The target was a DUF86 domain-containing protein from Candidatus Woesearchaeota, possibly a single domain of it: MKDSLEKANDELKRVDHLIYVSLKYTRTCDIFKSILERMISSIEFMLDALLINLQEQNKIEEIPQQPIAKSNIAKEHYDDEVIREMAGLLVRLRQINRAPFERAREFRRHVTMTVKLESEIIEINIDNITEYYKKIKDYYAYVNKMFGEEE

The starting design was a 69-residue minibinder: QPRVTQEDVENYKARIKRTEGLRSNPEGAQFLRLMTGKLDMSPAQAVEYDLSRYRKVLAEYEAALAAQQ

This is the structural model for those sequences.
Amino acid sequence: MKDSLEKANDELKRVDHLIYVSLKYTRTCDIFKSILERMISSIEFMLDALLINLQEQNKIEEIPQQPIAKSNIAKEHYDDEVIREMAGLLVRLRQINRAPFERAREFRRHVTMTVKLESEIIEINIDNITEYYKKIKDYYAYVNKMFGEEE
Amino acid sequence: QPRVTQEDVENYKARIKRTEGLRSNPEGAQFLRLMTGKLDMSPAQAVEYDLSRYRKVLAEYEAALAAQQ
């Protein structure tokens, strides 16, 4: 549990650096891809902590390898809107990360990664990826407290 | 039930305020809709759905903080 949460935090520290340092000097879609990958990894480590907790309580026997399965188990066993939102975001971020994308305005403040999903287009920029980093930090704080308040 | 701090309350208030700003930002509302996968909702409906959920969480946090003193 603790080890998974430390790994989640380490990934978030890397995202912080990518946003506030790397993007300052290199405004490219390659950096957006790195941020997406780290955000996905951070949420998966938080799900690992949640599932290890269920295993320790004998509510599940095995922790699956597939991220979607981790998301489903967490939503099933935790009656919690924050955890449900986080688990859903993991699945969505993975879809976005796998999709083809186009680059626009690289090396500029308005650098844009245009992600082409099957029936929709998502435009990622510095402002909205930063907003989602803050959201994931909130998830980490919430999950970390769940395990810090145990007797 | 997790222990709630004043920082948790302030963070949720800030999230609510940013999400309320999306009511007048169609591009941001669409982004929220797409990022949360609420494809059967309009952007405006997705914003209101998230605001309703966030306000429930905030109310729970405020009640828990008051009970903890």

The site spanned several target helices and a strand, mixing nonpolar side chains with charged ones. From binder helix 2, Phe31 lay against target Ile122, Glu123, Ile124, Asn128 and Tyr132, with binder Leu34 and Met35 packed nearby. In binder helix 1, Asp8, Arg15 and Arg18 formed salt bridges with target Lys145, Asp138 and Glu131, respectively. In helix 3, binder Arg53 paired with target Glu81 and Glu85, and binder Tyr54 hydrogen-bonded to target Lys135. All structures and binding effects here were computed, not measured, and may be mistaken.

The F31L/T36W mutant was predicted to bind far less tightly than the starting design. It could not be placed reliably on the target, so its new contacts were unknown. Leucine may have covered the target's strand less well than the ring of binder Phe31, or tryptophan may have been too bulky where binder Thr36 had only grazed target Tyr132.

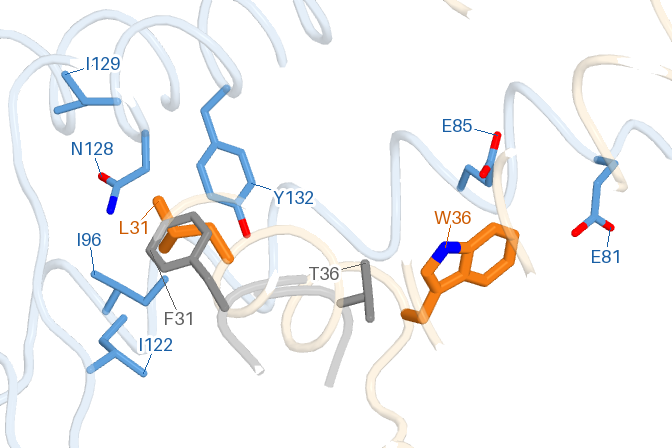
F31L and T36W, with old side chains in gray, new ones in orange and target residues, including Ile96, Ile122, Asn128 and Tyr132, in blue. Each close-up shows one of several predicted models, with close polar atoms joined by dashes; the text follows the consensus of the predictions, so the two can differ.

Y12Q, F31P and L39Y together greatly weakened predicted affinity, leaving no dependable bound structure. Binder Tyr12 and Leu39 had only brushed target Val82 and Glu120, respectively. Proline was the likeliest cause, since it removed a well-packed ring and tends to disrupt helices, but it was not tested alone.

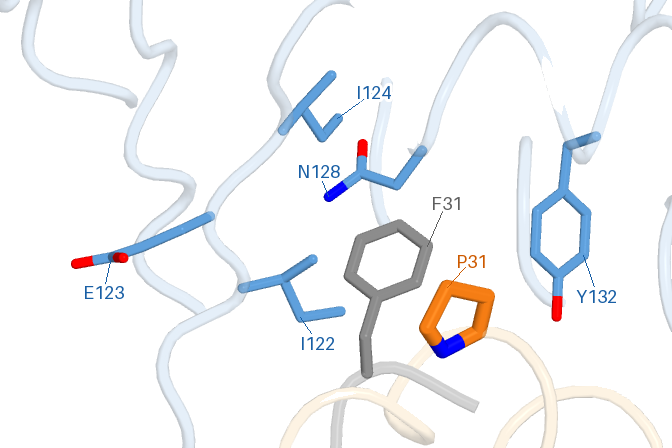
F31P, overlaid on the earlier pose, with target Ile122, Ile124, Asn128 and Tyr132.

Q1H with L32I seemed to hurt modelled binding. Binder Gln1 had lightly touched target Glu149, as binder Leu32 had target Tyr132, and the mutant's placement was uncertain. Such faint contacts explained little, although β-branched isoleucine generally suits a helix less well than leucine.

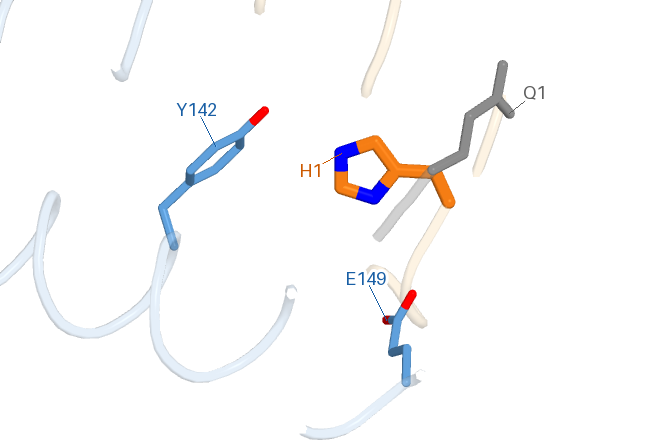
Q1H, superimposed on the earlier pose, with target Tyr142 and Glu149.

With P2A and R3L, computed binding dropped. In the binder's N-terminal loop, Pro2 had skimmed target Met146, and Arg3 target Lys145 and Glu149. The substitutions removed a rigid residue and a positive charge, but with no trustworthy complex the cause stayed unclear.

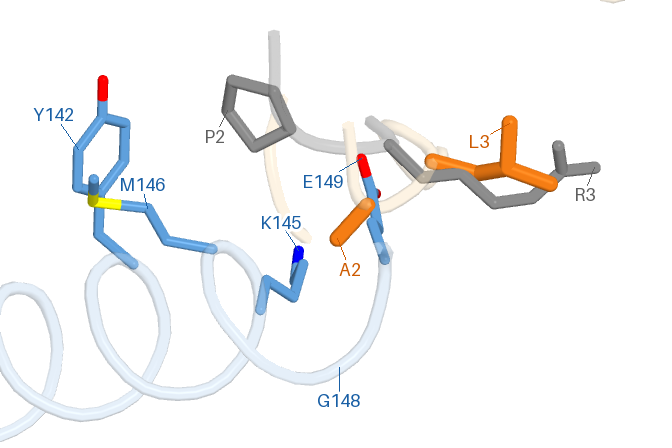
P2A and R3L, laid onto the earlier pose, with target Lys145, Met146 and Glu149.

The D8S/L34V/T36Y mutant was expected to bind much more weakly than the starting design, and its position was unresolved. Serine could not keep binder Asp8's salt bridge to target Lys145. Valine shortened binder Leu34, which had rested on target Glu120 and Ile122 while its backbone hydrogen-bonded to target Arg92, and tyrosine added bulk at binder position 36. Any of these could have contributed.

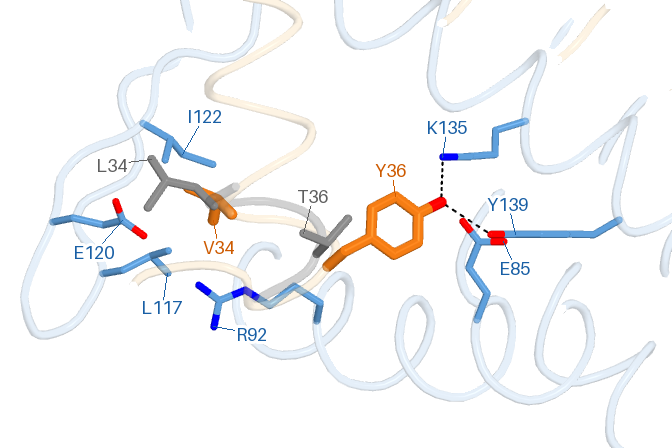
L34V and T36Y with target Glu85, Arg92, Glu120, Ile122 and Lys135.

R53E alone sharply reduced predicted affinity. Binder Arg53 had formed salt bridges with target Glu81 and Glu85, and the substitution reversed its charge. No reliable complex emerged, but repulsion from this acidic patch was a plausible explanation.

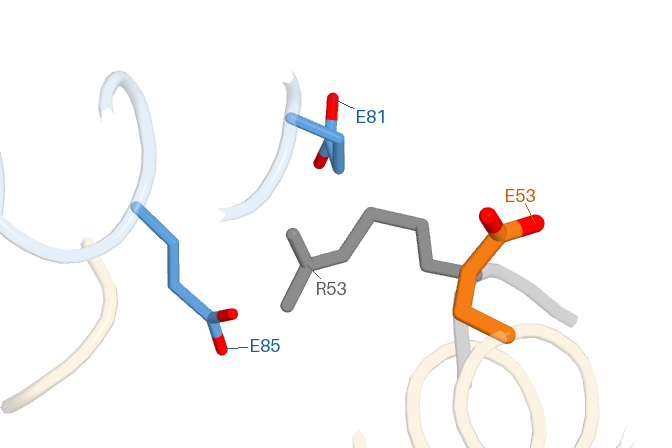
R53E with target Glu81 and Glu85.

R3K, Y12V and L39R appeared to impair modelled binding. All three binder positions had been peripheral, and the mutant had no well-defined docking. Arginine at binder position 39 might have sat poorly near target Arg92, but the old contacts did not account for the loss.

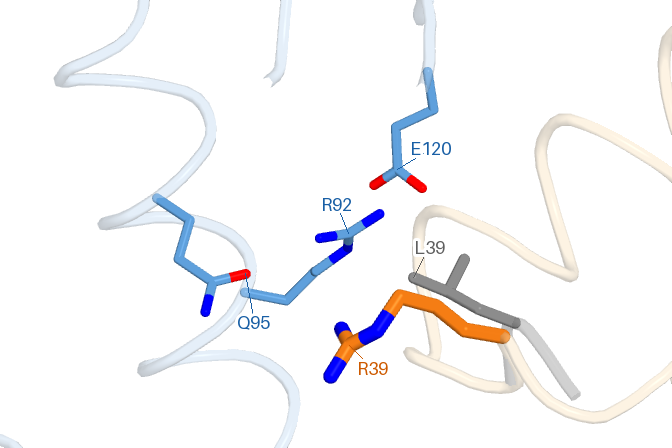
L39R, overlaid on the earlier pose, with target Arg92, Gln95 and Glu120.

When G37R and Y61A were tried, computed binding fell steeply, without a credible bound arrangement. Binder Gly37 had made no steady contact, and binder Tyr61 had only grazed target Tyr142. The loop after helix 2 may have needed glycine's flexibility, or helix 3 the large ring.

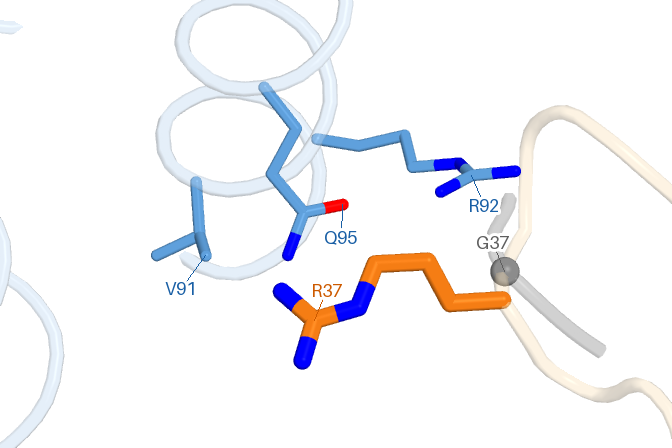
G37R, superimposed on the earlier pose, with target Val91, Arg92 and Gln95.

The M35Q mutant was predicted to bind far less tightly than the starting design. Binder Met35 had nestled against target Ile96 and Tyr132. The new contacts could not be established, but glutamine is similar in length, which suggested that a polar amide was costly to bury on this hydrophobic surface.

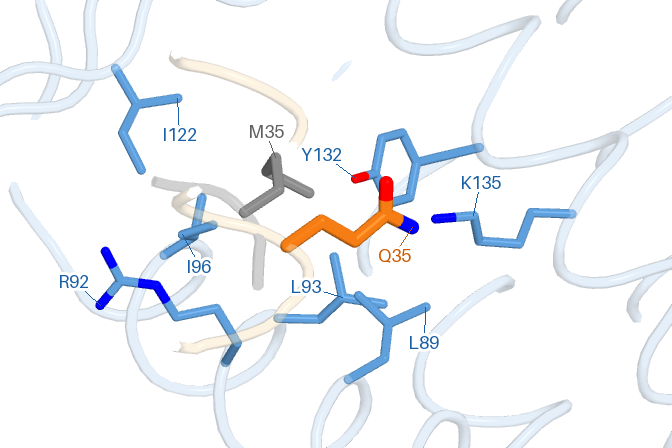
M35Q, laid onto the earlier pose, with target Leu89, Leu93, Ile96 and Tyr132.

N11D with Q30E greatly lowered predicted affinity and left the binder's placement in doubt. Binder Asn11 had lain just within reach of target Asp138, whereas binder Gln30 had no lasting partner. Repulsion between the aspartates was possible, though the substitutions were not separated.

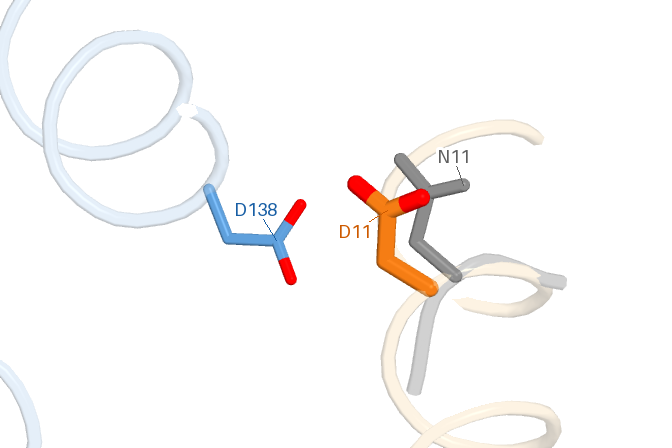
N11D, overlaid on the earlier pose, with target Asp138.

F31V with R53K seemed to hurt modelled binding badly, and no dependable complex resulted. Valine probably could not span the surface from target Ile122 to Tyr132 as binder Phe31 had. Lysine kept the charge facing target Glu81 and Glu85, making it chemically the milder change.

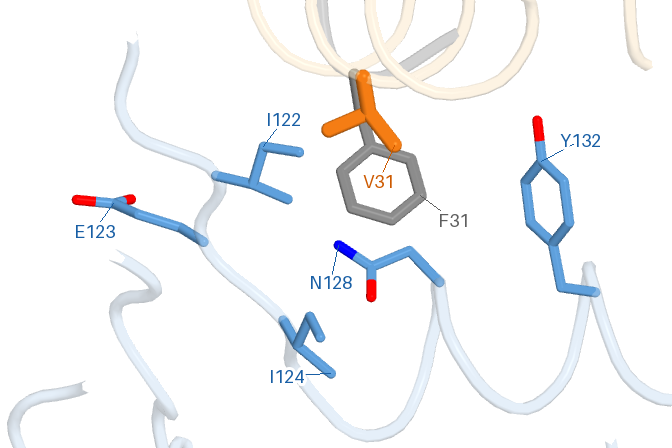
F31V, superimposed on the earlier pose, with target Ile122, Ile124, Asn128 and Tyr132.

With P2G, L34W and G37E, computed binding dropped sharply, and the new contacts were undetermined. Tryptophan may have crowded target Glu120 and Ile122, where binder Leu34 had fitted. Losing binder Gly37 could also have strained its loop, while binder Pro2 had little contact to lose.

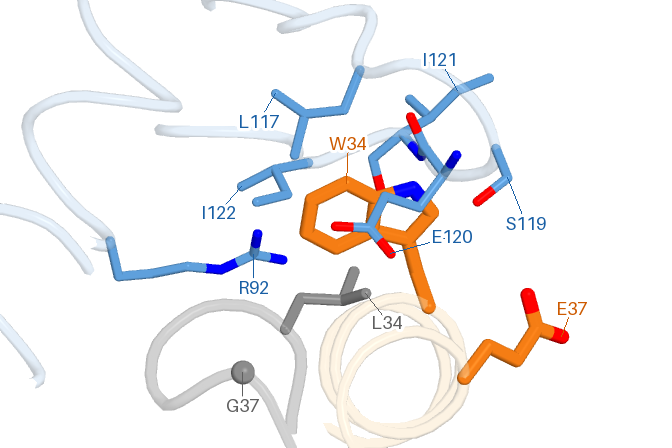
L34W and G37E, laid onto the earlier pose, with target Arg92, Glu120 and Ile122.

The P2E/F31M/Y61M mutant was expected to bind far more weakly than the starting design, which was still the best design so far. It could not be positioned with confidence. Of the binder residues replaced, only Phe31 had packed extensively, hinting that flexible methionine was a poor substitute for a flat ring on the target's strand.

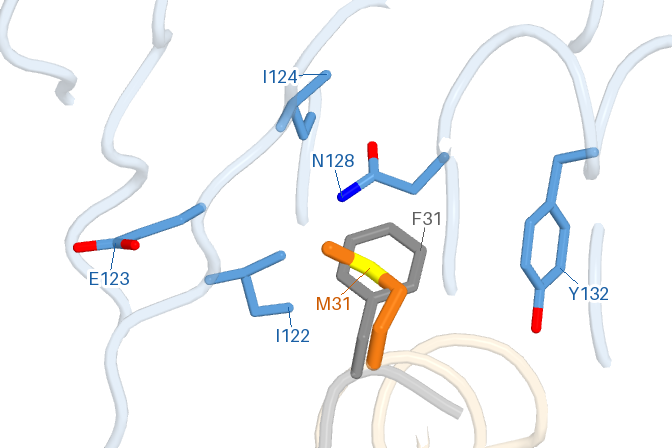
F31M, overlaid on the earlier pose, with target Ile122, Ile124, Asn128 and Tyr132.

M35F greatly improved predicted affinity and became the best design so far. Binder Phe35 kept methionine's contacts with target Ile96 and Tyr132 and also reached target Leu36 and Leu93, apparently filling a hydrophobic pocket more fully. Elsewhere, binder Thr36 settled against target Tyr132 and binder Arg15 hydrogen-bonded to the backbone of target Lys134, although binder Lys38 came close to the similarly charged target Lys135.

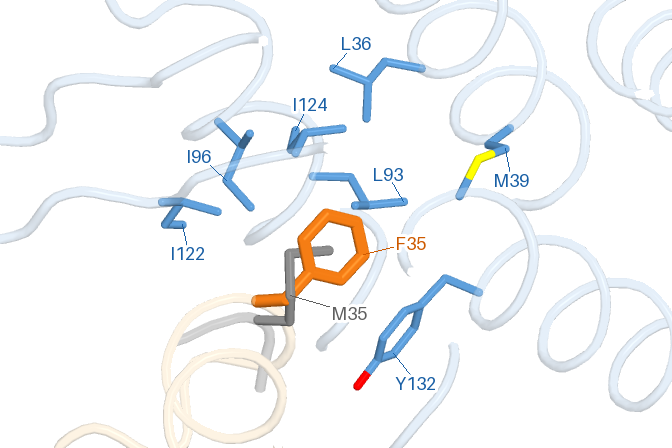
M35F with target Leu36, Leu93, Ile96 and Tyr132.

Adding L39K, R53L and E60Y seemed to help modelled binding, and all three were carried forward with Phe35. Binder Leu53 lay against target Glu81 and Glu85 without arginine's salt bridges. Target Glu85 instead gained a hydrogen bond from binder Tyr49 and a salt bridge with binder Lys38, which left its unfavorable place near target Lys135. That exchange may have driven the gain, and it suggested that R53E had suffered more from added negative charge than from losing arginine. Binder Lys39 sat near the positive target Arg92, and binder Tyr60 made no steady contact. No single substitution could be credited.

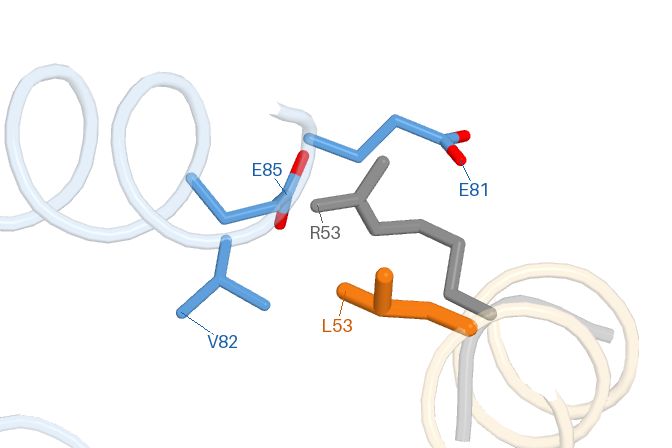
R53L with target Glu81, Val82 and Glu85.

When V4A and Y61V were tried on that design, computed binding fell a long way. Binder Val4 had by then been packing against target Lys145, and binder Tyr61 against target Tyr142 and Lys145. Alanine scarcely reached the lysine, and valine held no stable contact. The smaller side chains probably left this end of the interface underpacked. Helix 2 contacts shifted too, with binder Phe35 losing target Ile124.

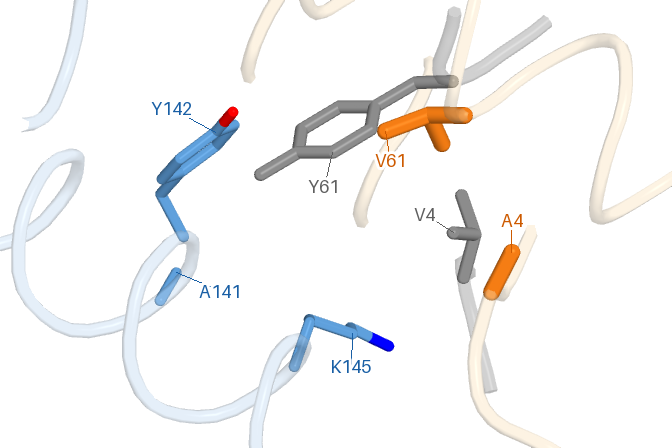
Y61V and V4A with target Ala141, Tyr142 and Lys145.

The F35M mutant was predicted to bind about as well as the best design so far, and Phe35 was retained. Methionine gave up target Leu36, Leu89, Leu93 and Ile124, kept Ile96 and Tyr132, and added packing against Ile122 and a backbone hydrogen bond to Tyr132. These contacts did not explain why reversing a large gain cost so little. The substitutions acquired in between may have reduced the binder's reliance on the ring.

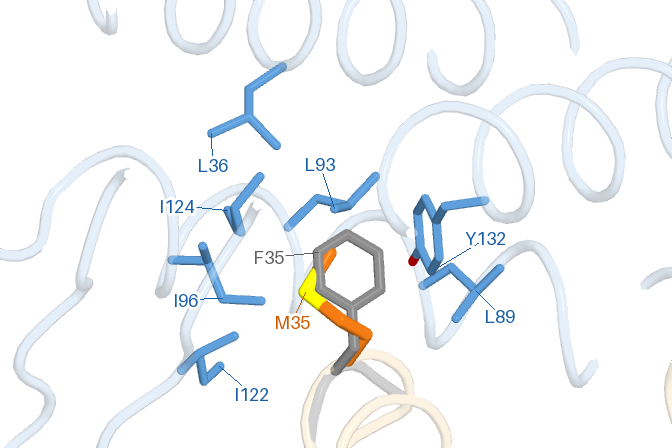
F35M with target Leu36, Leu93, Ile96, Ile122 and Tyr132.

R15Q with R18E improved predicted affinity, and both were kept. Binder Arg15 had formed salt bridges with target Glu131 and Asp138, and binder Arg18 with target Glu131. Binder Gln15 instead packed against and hydrogen-bonded to target Asp138. New hydrogen bonds also joined binder Tyr12 to that aspartate's backbone and binder Thr19 to target Lys135. Shorter side chains may have let helix 1 fit better, outweighing the lost salt bridges and the like charges of binder Glu18 and target Glu131.

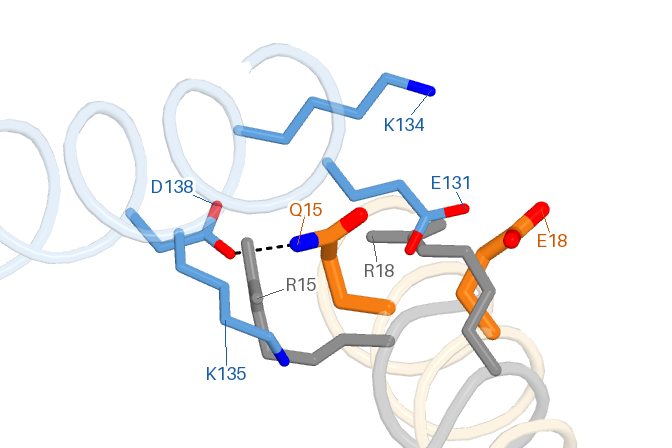
R15Q and R18E with target Glu131, Lys134, Lys135 and Asp138.

F31I with Y61F seemed to hurt modelled binding severely relative to the best design so far. Binder Ile31 kept target Asn128 but lost the ring's contacts with target Ile122 and Ile124, and binder Phe35 slipped from target Leu36. Binder Phe61 packed against target Tyr142 and Lys145, which tyrosine had only brushed in the parent design, so position 31 was the likelier source of the loss.

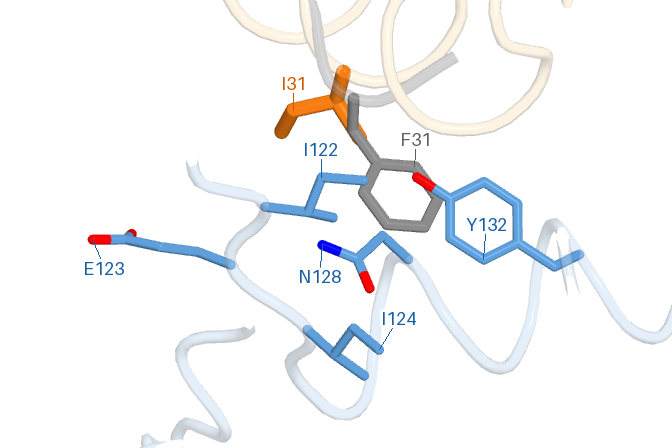
F31I with target Ile122, Ile124, Asn128 and Tyr132.

The best design overall carried R15Q, R18E, M35F, L39K, R53L and E60Y, and was predicted to bind far better than the start: QPRVTQEDVENYKAQIKETEGLRSNPEGAQFLRLFTGKKDMSPAQAVEYDLSLYRKVLAYYEAALAAQQ

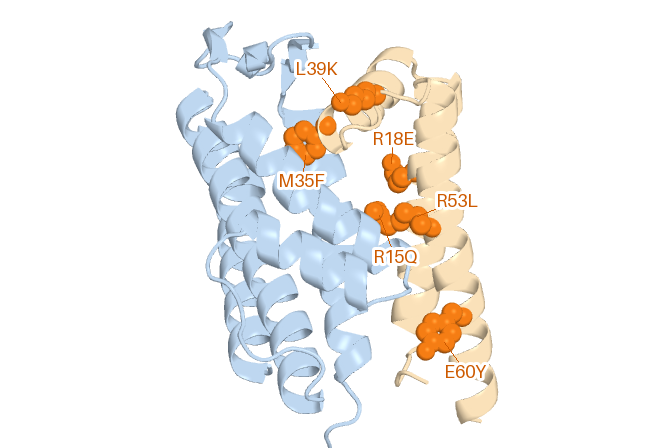
The final complex, with the target in pale blue, the binder in pale orange and side chains that differ from the start as orange spheres.

The predictions favored a hydrophobic center on binder helix 2, with Phe31 against target Ile122 and Ile124, Leu34 against target Glu120 and Ile122, and a large nonpolar residue at position 35 beside target Ile96 and Tyr132. At 35, phenylalanine was much better than methionine in one background and comparable in another, while polar glutamine fared poorly. Every mutant that replaced Phe31 or Leu34 was predicted to be far worse, though each carried other substitutions.

Around that center, the predictions favored binder Asp8 paired with target Lys145, and neutral hydrogen-bonding side chains (binder Asn11, Gln15 and Tyr54) around target Asp138. Binder position 53 accepted arginine or leucine, and in the final design binder Lys38 and Lys56 supplied the positive charge for target Glu85 and Glu81. The predictions disfavored glutamate at binder position 53 and, on the weaker evidence of combined substitutions, aspartate at 11, replacement of Gly37, and smaller side chains at 4 and 61.